Q: The target is a hemerythrin-like domain-containing protein from Gammaproteobacteria.

Target sequence: MVPPILEPNSNPQPHDIDSEHQVQIGLLNALCDAVECDEDAAAIQDILDQLVSYSELHFMSEQLLMRMYAYPDYDDHVRDHDEMTDRLREIRDRVVNGEQSFALANAHSMKLFLLSHIRSRDHDLGAYLQRMQGAET

Starting minibinder: SEIKKIIRQAKKLVRKTKKIIKALDEAGDPSDAERIKILKKKLRMFENITRVFSKELEKEEAKRRQ

A model of the two together, with the target as the first chain:
């Protein structure tokens, strides 16, 4: 096991993780609103590009932290991240191909999936990281 | 090794984060200010991880030569 060697001020806090989730939720809400308002394909694709890019960065960041602290539920957490990434990319690909109805049908389901992931797996990860950081003092 | 994997992933995150920050800065949209602030904090973290674990790898490799 690799020992944790970051200073406390460099480690993410639970409220920092929550702020990152609020950005994801905000982008996903913007997607839902744009699809429901039947905005043009370019506008919807721009929101999807931002959502995919930010979500990938956020997931990769969590996975790095999980690796650093030897998080026991790493595999299950990564599986959820992979499924969410695959769904977001599929929605984007379908919209690029003119299938905006696919985005309408799937945007709300994706939001529910993300919220469930945050309330369960990300909550547990945040608590674990806080315990591991506190144990070092 | 696990230390090498951590360094490789942290360096990838440094590059990816800098790219996103640059794109948002060039767009100049004031509504991105909070997202840019969050990203700059993450960039500082990834750079620190890279530095700290690179030092740890050097120490372990030097120890193995002895």
């Amino acid at each position: 096991m690799v020992p944790p060697i970051l200073e406390p001020n460099s480690n993410p806090q639970p409220h920092d993780i929550d702020s990152e989730h609020q950005v994801q939720i905000g982008l996903l809400n913007a997607l839902c609103d744009a699809v429901e308002c039947d905005e043009d394909a370019a506008a919807i694709q721009d929101i999807l590009d931002q959502l995919v890019s930010y979500s990938e960065l956020h997931f990769m960041s969590e996975q790095l932290l999980m690796r650093m602290y030897a998080y026991p539920d790493y595999d299950d957490h990564v599986r959820d991240h992979d499924e969410m990434t695959d769904r977001l990319r599929e929605i984007r690909d379908r919209v690029v191909n003119g299938e905006q109805s696919f985005a309408l049908a799937n945007a709300h389901s994706m939001k529910l999936f993300l919220l469930s992931h945050i309330r369960s797996r990300d909550h547990d990860l945040g608590a674990y990281l806080q315990r591991m950081q506190g144990a070092e003092t | 090794s696990e230390i090498k994997k951590i360094i490789r992933q942290a360096k990838k995150l440094v590059r990816k984060t800098k790219k996103i920050i640059k794109a948002l800065d060039e767009a100049g949209d004031p509504s991105d200010a909070e997202r840019i602030k969050i990203l700059k904090k993450k960039l500082r973290m990834f750079e620190n991880i890279t530095r700290v674990f690179s030092k740890e790898l050097e120490k372990e490799e030097a120890k193995r030569r002895q």

A: Every structure and binding verdict here comes from a prediction of the interface, not a measurement.

Q: What does p.Gln9Trp/p.Phe46Ser do to the binder?

A: The calculation strongly disfavors it. Originally, Gln9 hydrogen-bonds to target Arg67, and Phe46 rests against target Ser61 and Leu64. The mutant cannot be placed reliably, and neither mutation can be blamed alone.

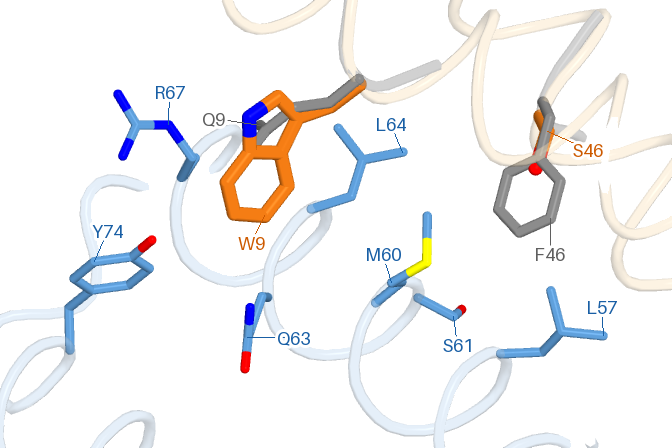
Mutations p.Gln9Trp/p.Phe46Ser near target Ser61, Leu64 and Arg67, with old side chains gray, new ones orange and target residues blue. The close-ups each come from a single predicted structure, whose polar contacts are dashed; a bond that most other predictions lack is treated as absent in the text.

Q: And p.Lys5Ile/p.Leu13Arg?

A: It is heavily disfavored, with no dependable binding position. Lys5 ordinarily lies against target Arg67, and Leu13 against target Met60 and Leu64, a nonpolar patch that probably suits a charge poorly.

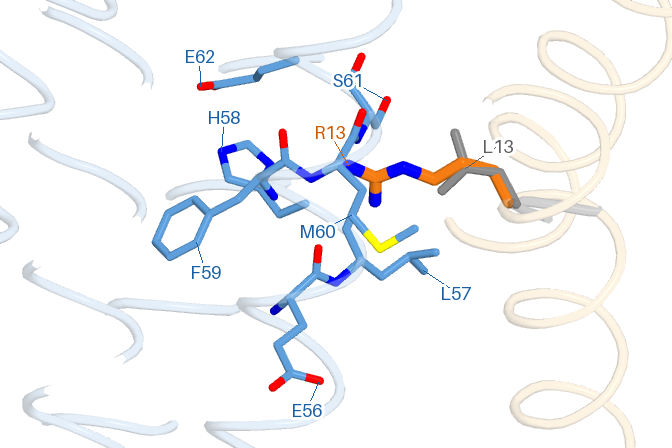
Mutation p.Leu13Arg, overlaid on the earlier pose, near target Leu57 and Met60.

Q: What about p.Ile3Trp/p.Leu13Lys?

A: This too is strongly disfavored, and its placement is uncertain. Ile3 has no lasting target contact, so suspicion falls on again putting a charge beside target Met60 and Leu64, though tryptophan may contribute.

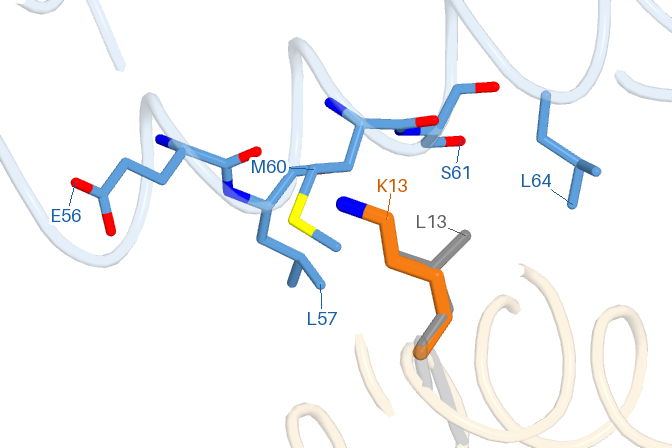
Mutation p.Leu13Lys, overlaid on the earlier pose, near target Met60 and Leu64.

Q: How does p.Phe46Met/p.Phe53Ala fare?

A: It is disfavored by a wide margin. Met46 only grazes target Ser61, and Ala53 gives up target Met68, suggesting too much packing is lost from the second helix. Binder Lys5 and Lys16 also lose contacts.

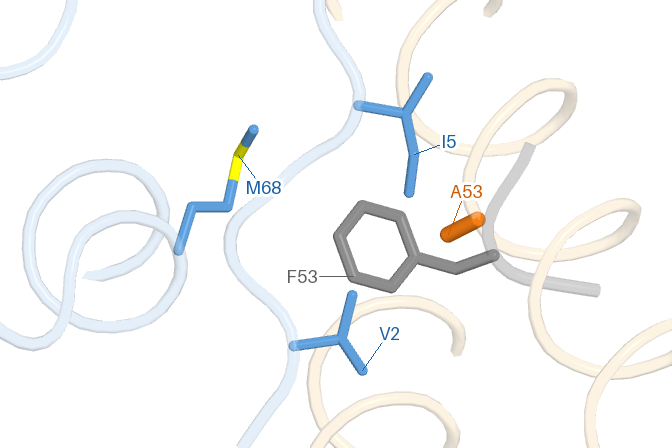
Mutation p.Phe53Ala with target Val2, Ile5 and Met68.

Q: What happens with p.Lys16Arg/p.Lys42Asp?

A: The calculation sharply disfavors it and finds no trustworthy arrangement. Lys16 and Lys42 form salt bridges with target Glu56 and Glu20, respectively; an aspartate at 42 could turn attraction into repulsion.

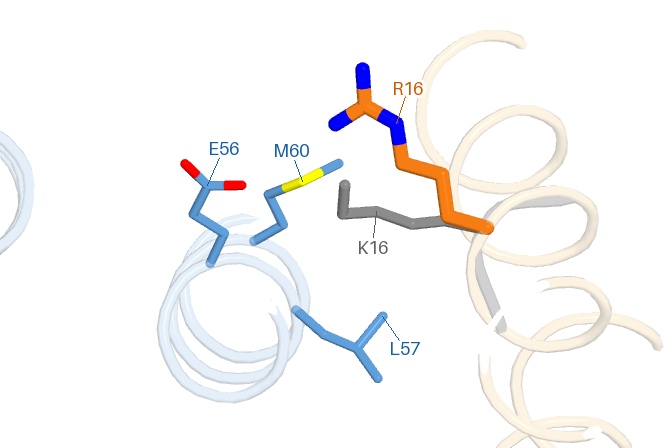
Mutation p.Lys16Arg, overlaid on the earlier pose, near target Glu56, Leu57 and Met60.

Q: And p.Lys5Tyr/p.Leu39Tyr?

A: It comes out about even, so the starting design remains the current lead. Tyr5 replaces a like charge near target Arg67 with a hydrogen bond, and Tyr39 reaches target Leu57 as well as Tyr54. Binder Ile6 and Gln9 lose their Arg67 contacts, perhaps offsetting those gains.

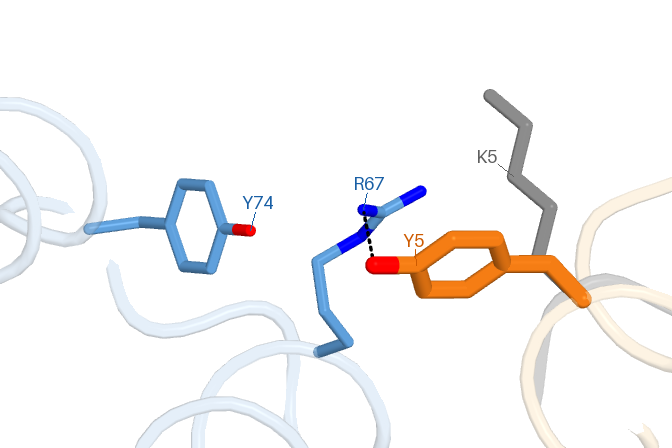
Mutation p.Lys5Tyr beside target Arg67 and Tyr74.

Q: What comes of p.Lys5Gln/p.Arg35Ser?

A: This mutant is disfavored. Gln5 still meets target Arg67, but Ser35 loses arginine's packing with target Val23 and Tyr54 and its hydrogen bond to Gln50, which seems the likelier cost.

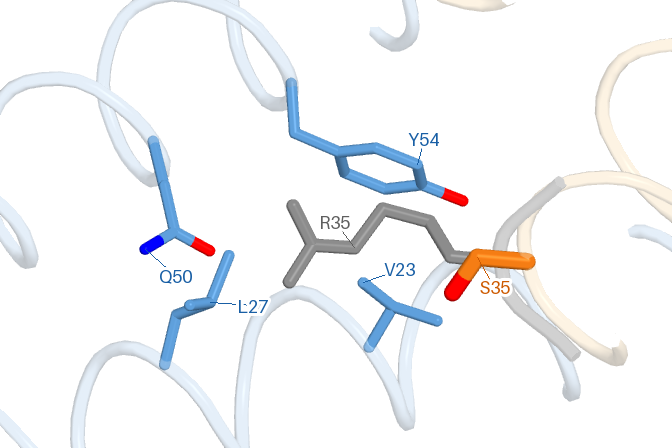
Mutation p.Arg35Ser with target Val23, Gln50 and Tyr54.

Q: How about p.Lys42Leu/p.Met45Arg?

A: The calculation favors it, and it becomes the current lead. Leu42 stays against target Glu20 but gives up lysine's salt bridge there and its hydrogen bond to target Ser61. Arg45 takes over both while keeping methionine's contact with target Pro12. Position 45 may present the charge better, although the mutations share the credit.

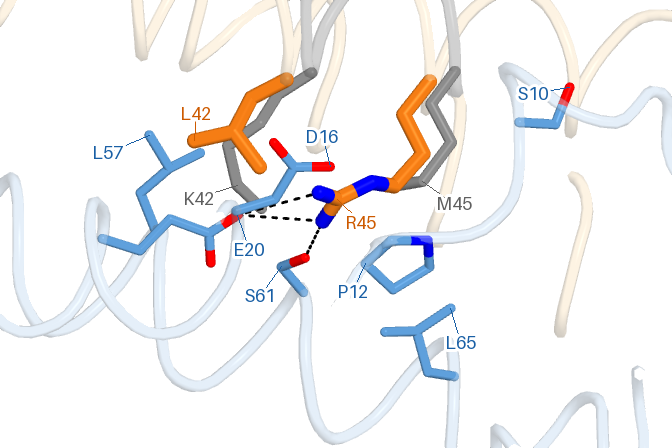
Mutations p.Lys42Leu/p.Met45Arg near target Pro12, Glu20 and Ser61.

Q: On that background, what does p.Ile6Leu/p.Ala10Phe do?

A: It is strongly disfavored, with no reliable pose. Ile6 nestles against target Leu64, Arg67 and Met68, while Ala10 just brushes Leu64. Altered branching and a bulky ring might crowd this patch.

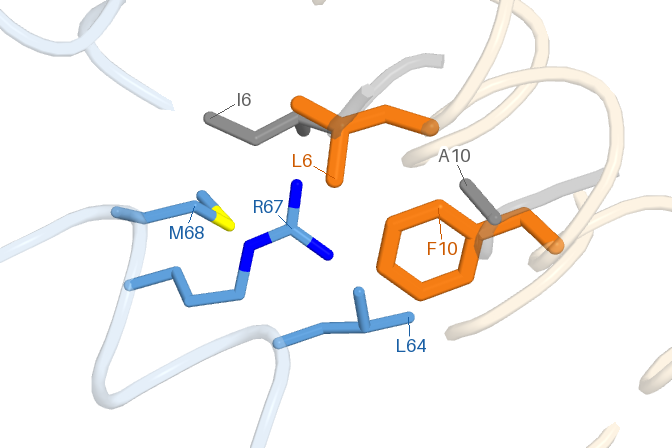
Mutations p.Ile6Leu/p.Ala10Phe near target Leu64, Arg67 and Met68.

Q: And p.Lys16Met/p.Phe53Trp?

A: This pair is favored and joins the current lead. Met16 loses the salt bridge to target Glu56 but still lies along Glu56, Leu57 and Met60. Trp53 keeps target Met68 and meets Pro3 instead of Pro4. Both plausibly suit these largely nonpolar surfaces, but their effects cannot be separated.

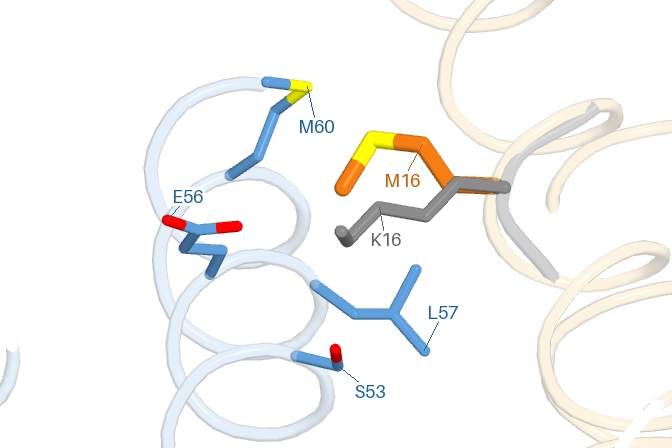
Mutation p.Lys16Met beside target Glu56, Leu57 and Met60.

Q: Where does p.Arg35Met/p.Arg45Met land?

A: It is heavily disfavored. The methionines retain packing with target Val23 and Pro12, but the hydrogen bond to target Gln50 and the salt bridge to Glu20 disappear. Packing alone apparently cannot replace those polar links.

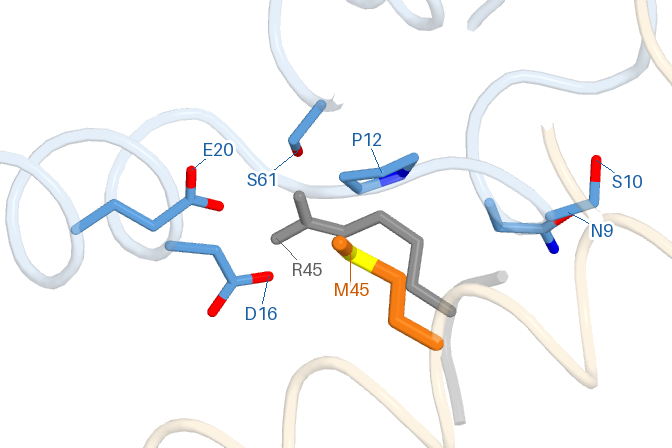
Mutation p.Arg45Met with target Pro12 and Glu20.

Q: What about p.Glu56Gln/p.Lys59Arg?

A: The calculation has no real preference, so the current lead stays. Before and after, binder position 56 only skims target Pro4, and position 59 has no persistent contact.

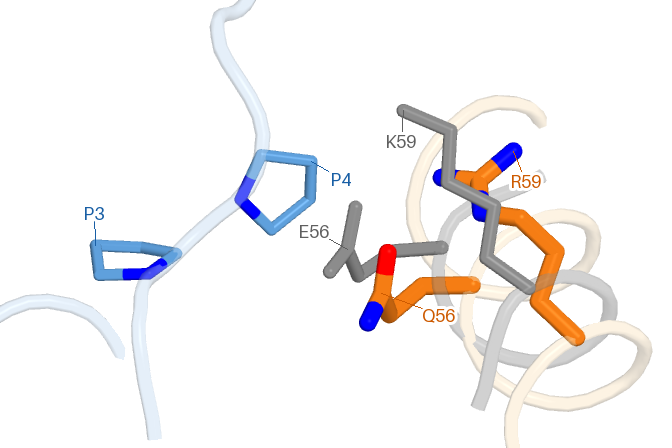
Mutations p.Glu56Gln/p.Lys59Arg with target Pro3 and Pro4.

Q: And p.Leu24Ile/p.Glu60Arg?

A: It is roughly neutral and is not kept. Position 24 loses a faint touch with target Gln50, position 60 gains one with target Val2, and binder Glu56 settles against target Pro4. These changes look peripheral.

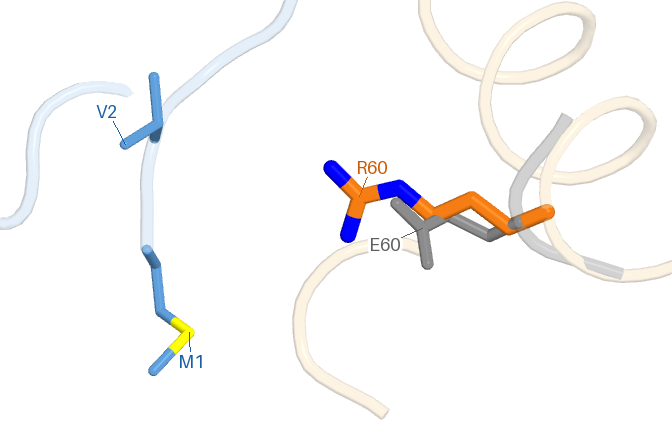
Mutation p.Glu60Arg near target Met1 and Val2.

Q: How does p.Arg35Phe/p.Arg45Thr compare?

A: The calculation strongly disfavors it. Phe35 contacts target Val23 and Tyr54 but loses the Gln50 hydrogen bond. Thr45 leaves target Pro12 and Glu20, scarcely reaching His15. The binder shifts, and its Lys41 loses a salt bridge to target Asp16.

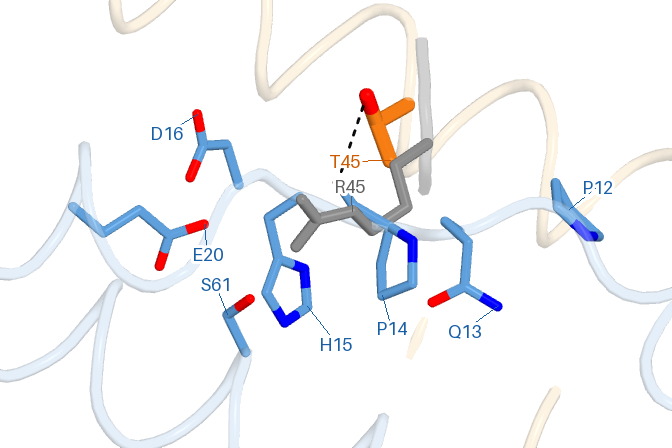
Mutation p.Arg45Thr with target Pro12, His15 and Glu20.

Q: What is the outcome for p.Gln9Ile/p.Phe46Ser?

A: A near tie, leaving the current lead unchanged. Ile9 keeps packing with target Met60 and Leu64 without glutamine's hydrogen bonds, and Ser46 loses target Ser61. Binder Thr17 and Leu42 gain contact with target Leu57, possibly compensating. This casts suspicion on tryptophan in the earlier p.Gln9Trp/p.Phe46Ser, though the background differs.

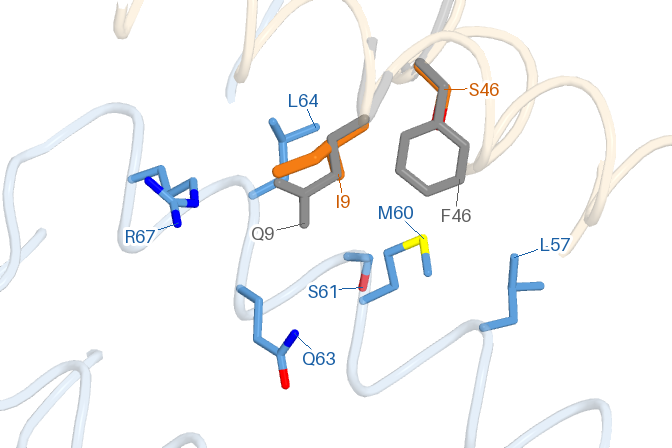
Mutations p.Gln9Ile/p.Phe46Ser near target Met60, Ser61 and Leu64.

Q: And p.Ile6Met/p.Arg45Ser?

A: It is sharply disfavored and cannot be positioned with confidence. Serine cannot reproduce Arg45's salt bridge to target Glu20, and methionine may disturb the fit at target Leu64, Arg67 and Met68.

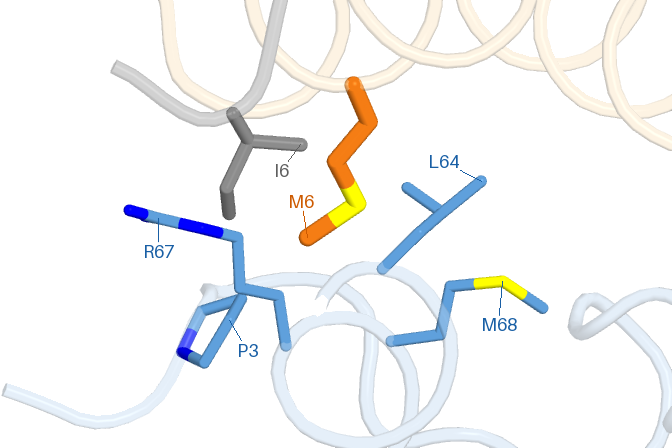
Mutation p.Ile6Met near target Leu64, Arg67 and Met68.

Q: What does p.Ile38Val/p.Phe46Leu do?

A: It is neither clearly favored nor disfavored, and is not adopted. Val38 adds target Glu20 and Val23 to the existing Ser19 contact, while Leu46 leaves target Ser61 and only brushes Leu64. Gains and losses may cancel.

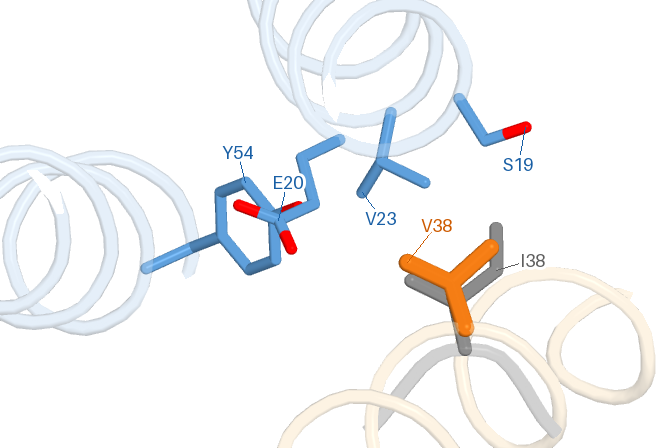
Mutation p.Ile38Val beside target Ser19, Glu20 and Val23.

Q: Which design comes out best overall?

A: The one carrying p.Lys16Met/p.Lys42Leu/p.Met45Arg/p.Phe53Trp. It is strongly favored over the start, with a confidently predicted interface.

Its sequence: SEIKKIIRQAKKLVRMTKKIIKALDEAGDPSDAERIKILKKLLRRFENITRVWSKELEKEEAKRRQ

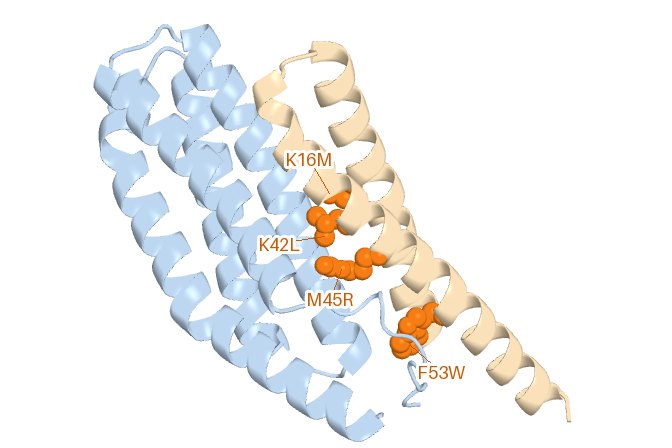
The whole final complex, with the target pale blue, the binder pale orange and side chains that differ from the start as orange spheres.

Q: What does this target want from a binder?

A: The predictions favor a nonpolar face on the first helix, where Ile6, Leu13 and Met16 cover target Leu57, Met60, Leu64 and Met68. On the second helix, they favor a large aromatic at 53 against target Met68, leucine at 42, and two arginines: Arg35 hydrogen-bonding to target Gln50 and Arg45 pairing with target Glu20. Binder positions 46, 56, 59 and 60 look more permissive in the best design.

The calculation disfavors mutants that put a positive charge at binder position 13 or an acid at 42, replace either arginine or Ile6, add bulky rings at 9 or 10, or shrink 53 to alanine. Because the mutations come in pairs, each of these single-position preferences is an inference.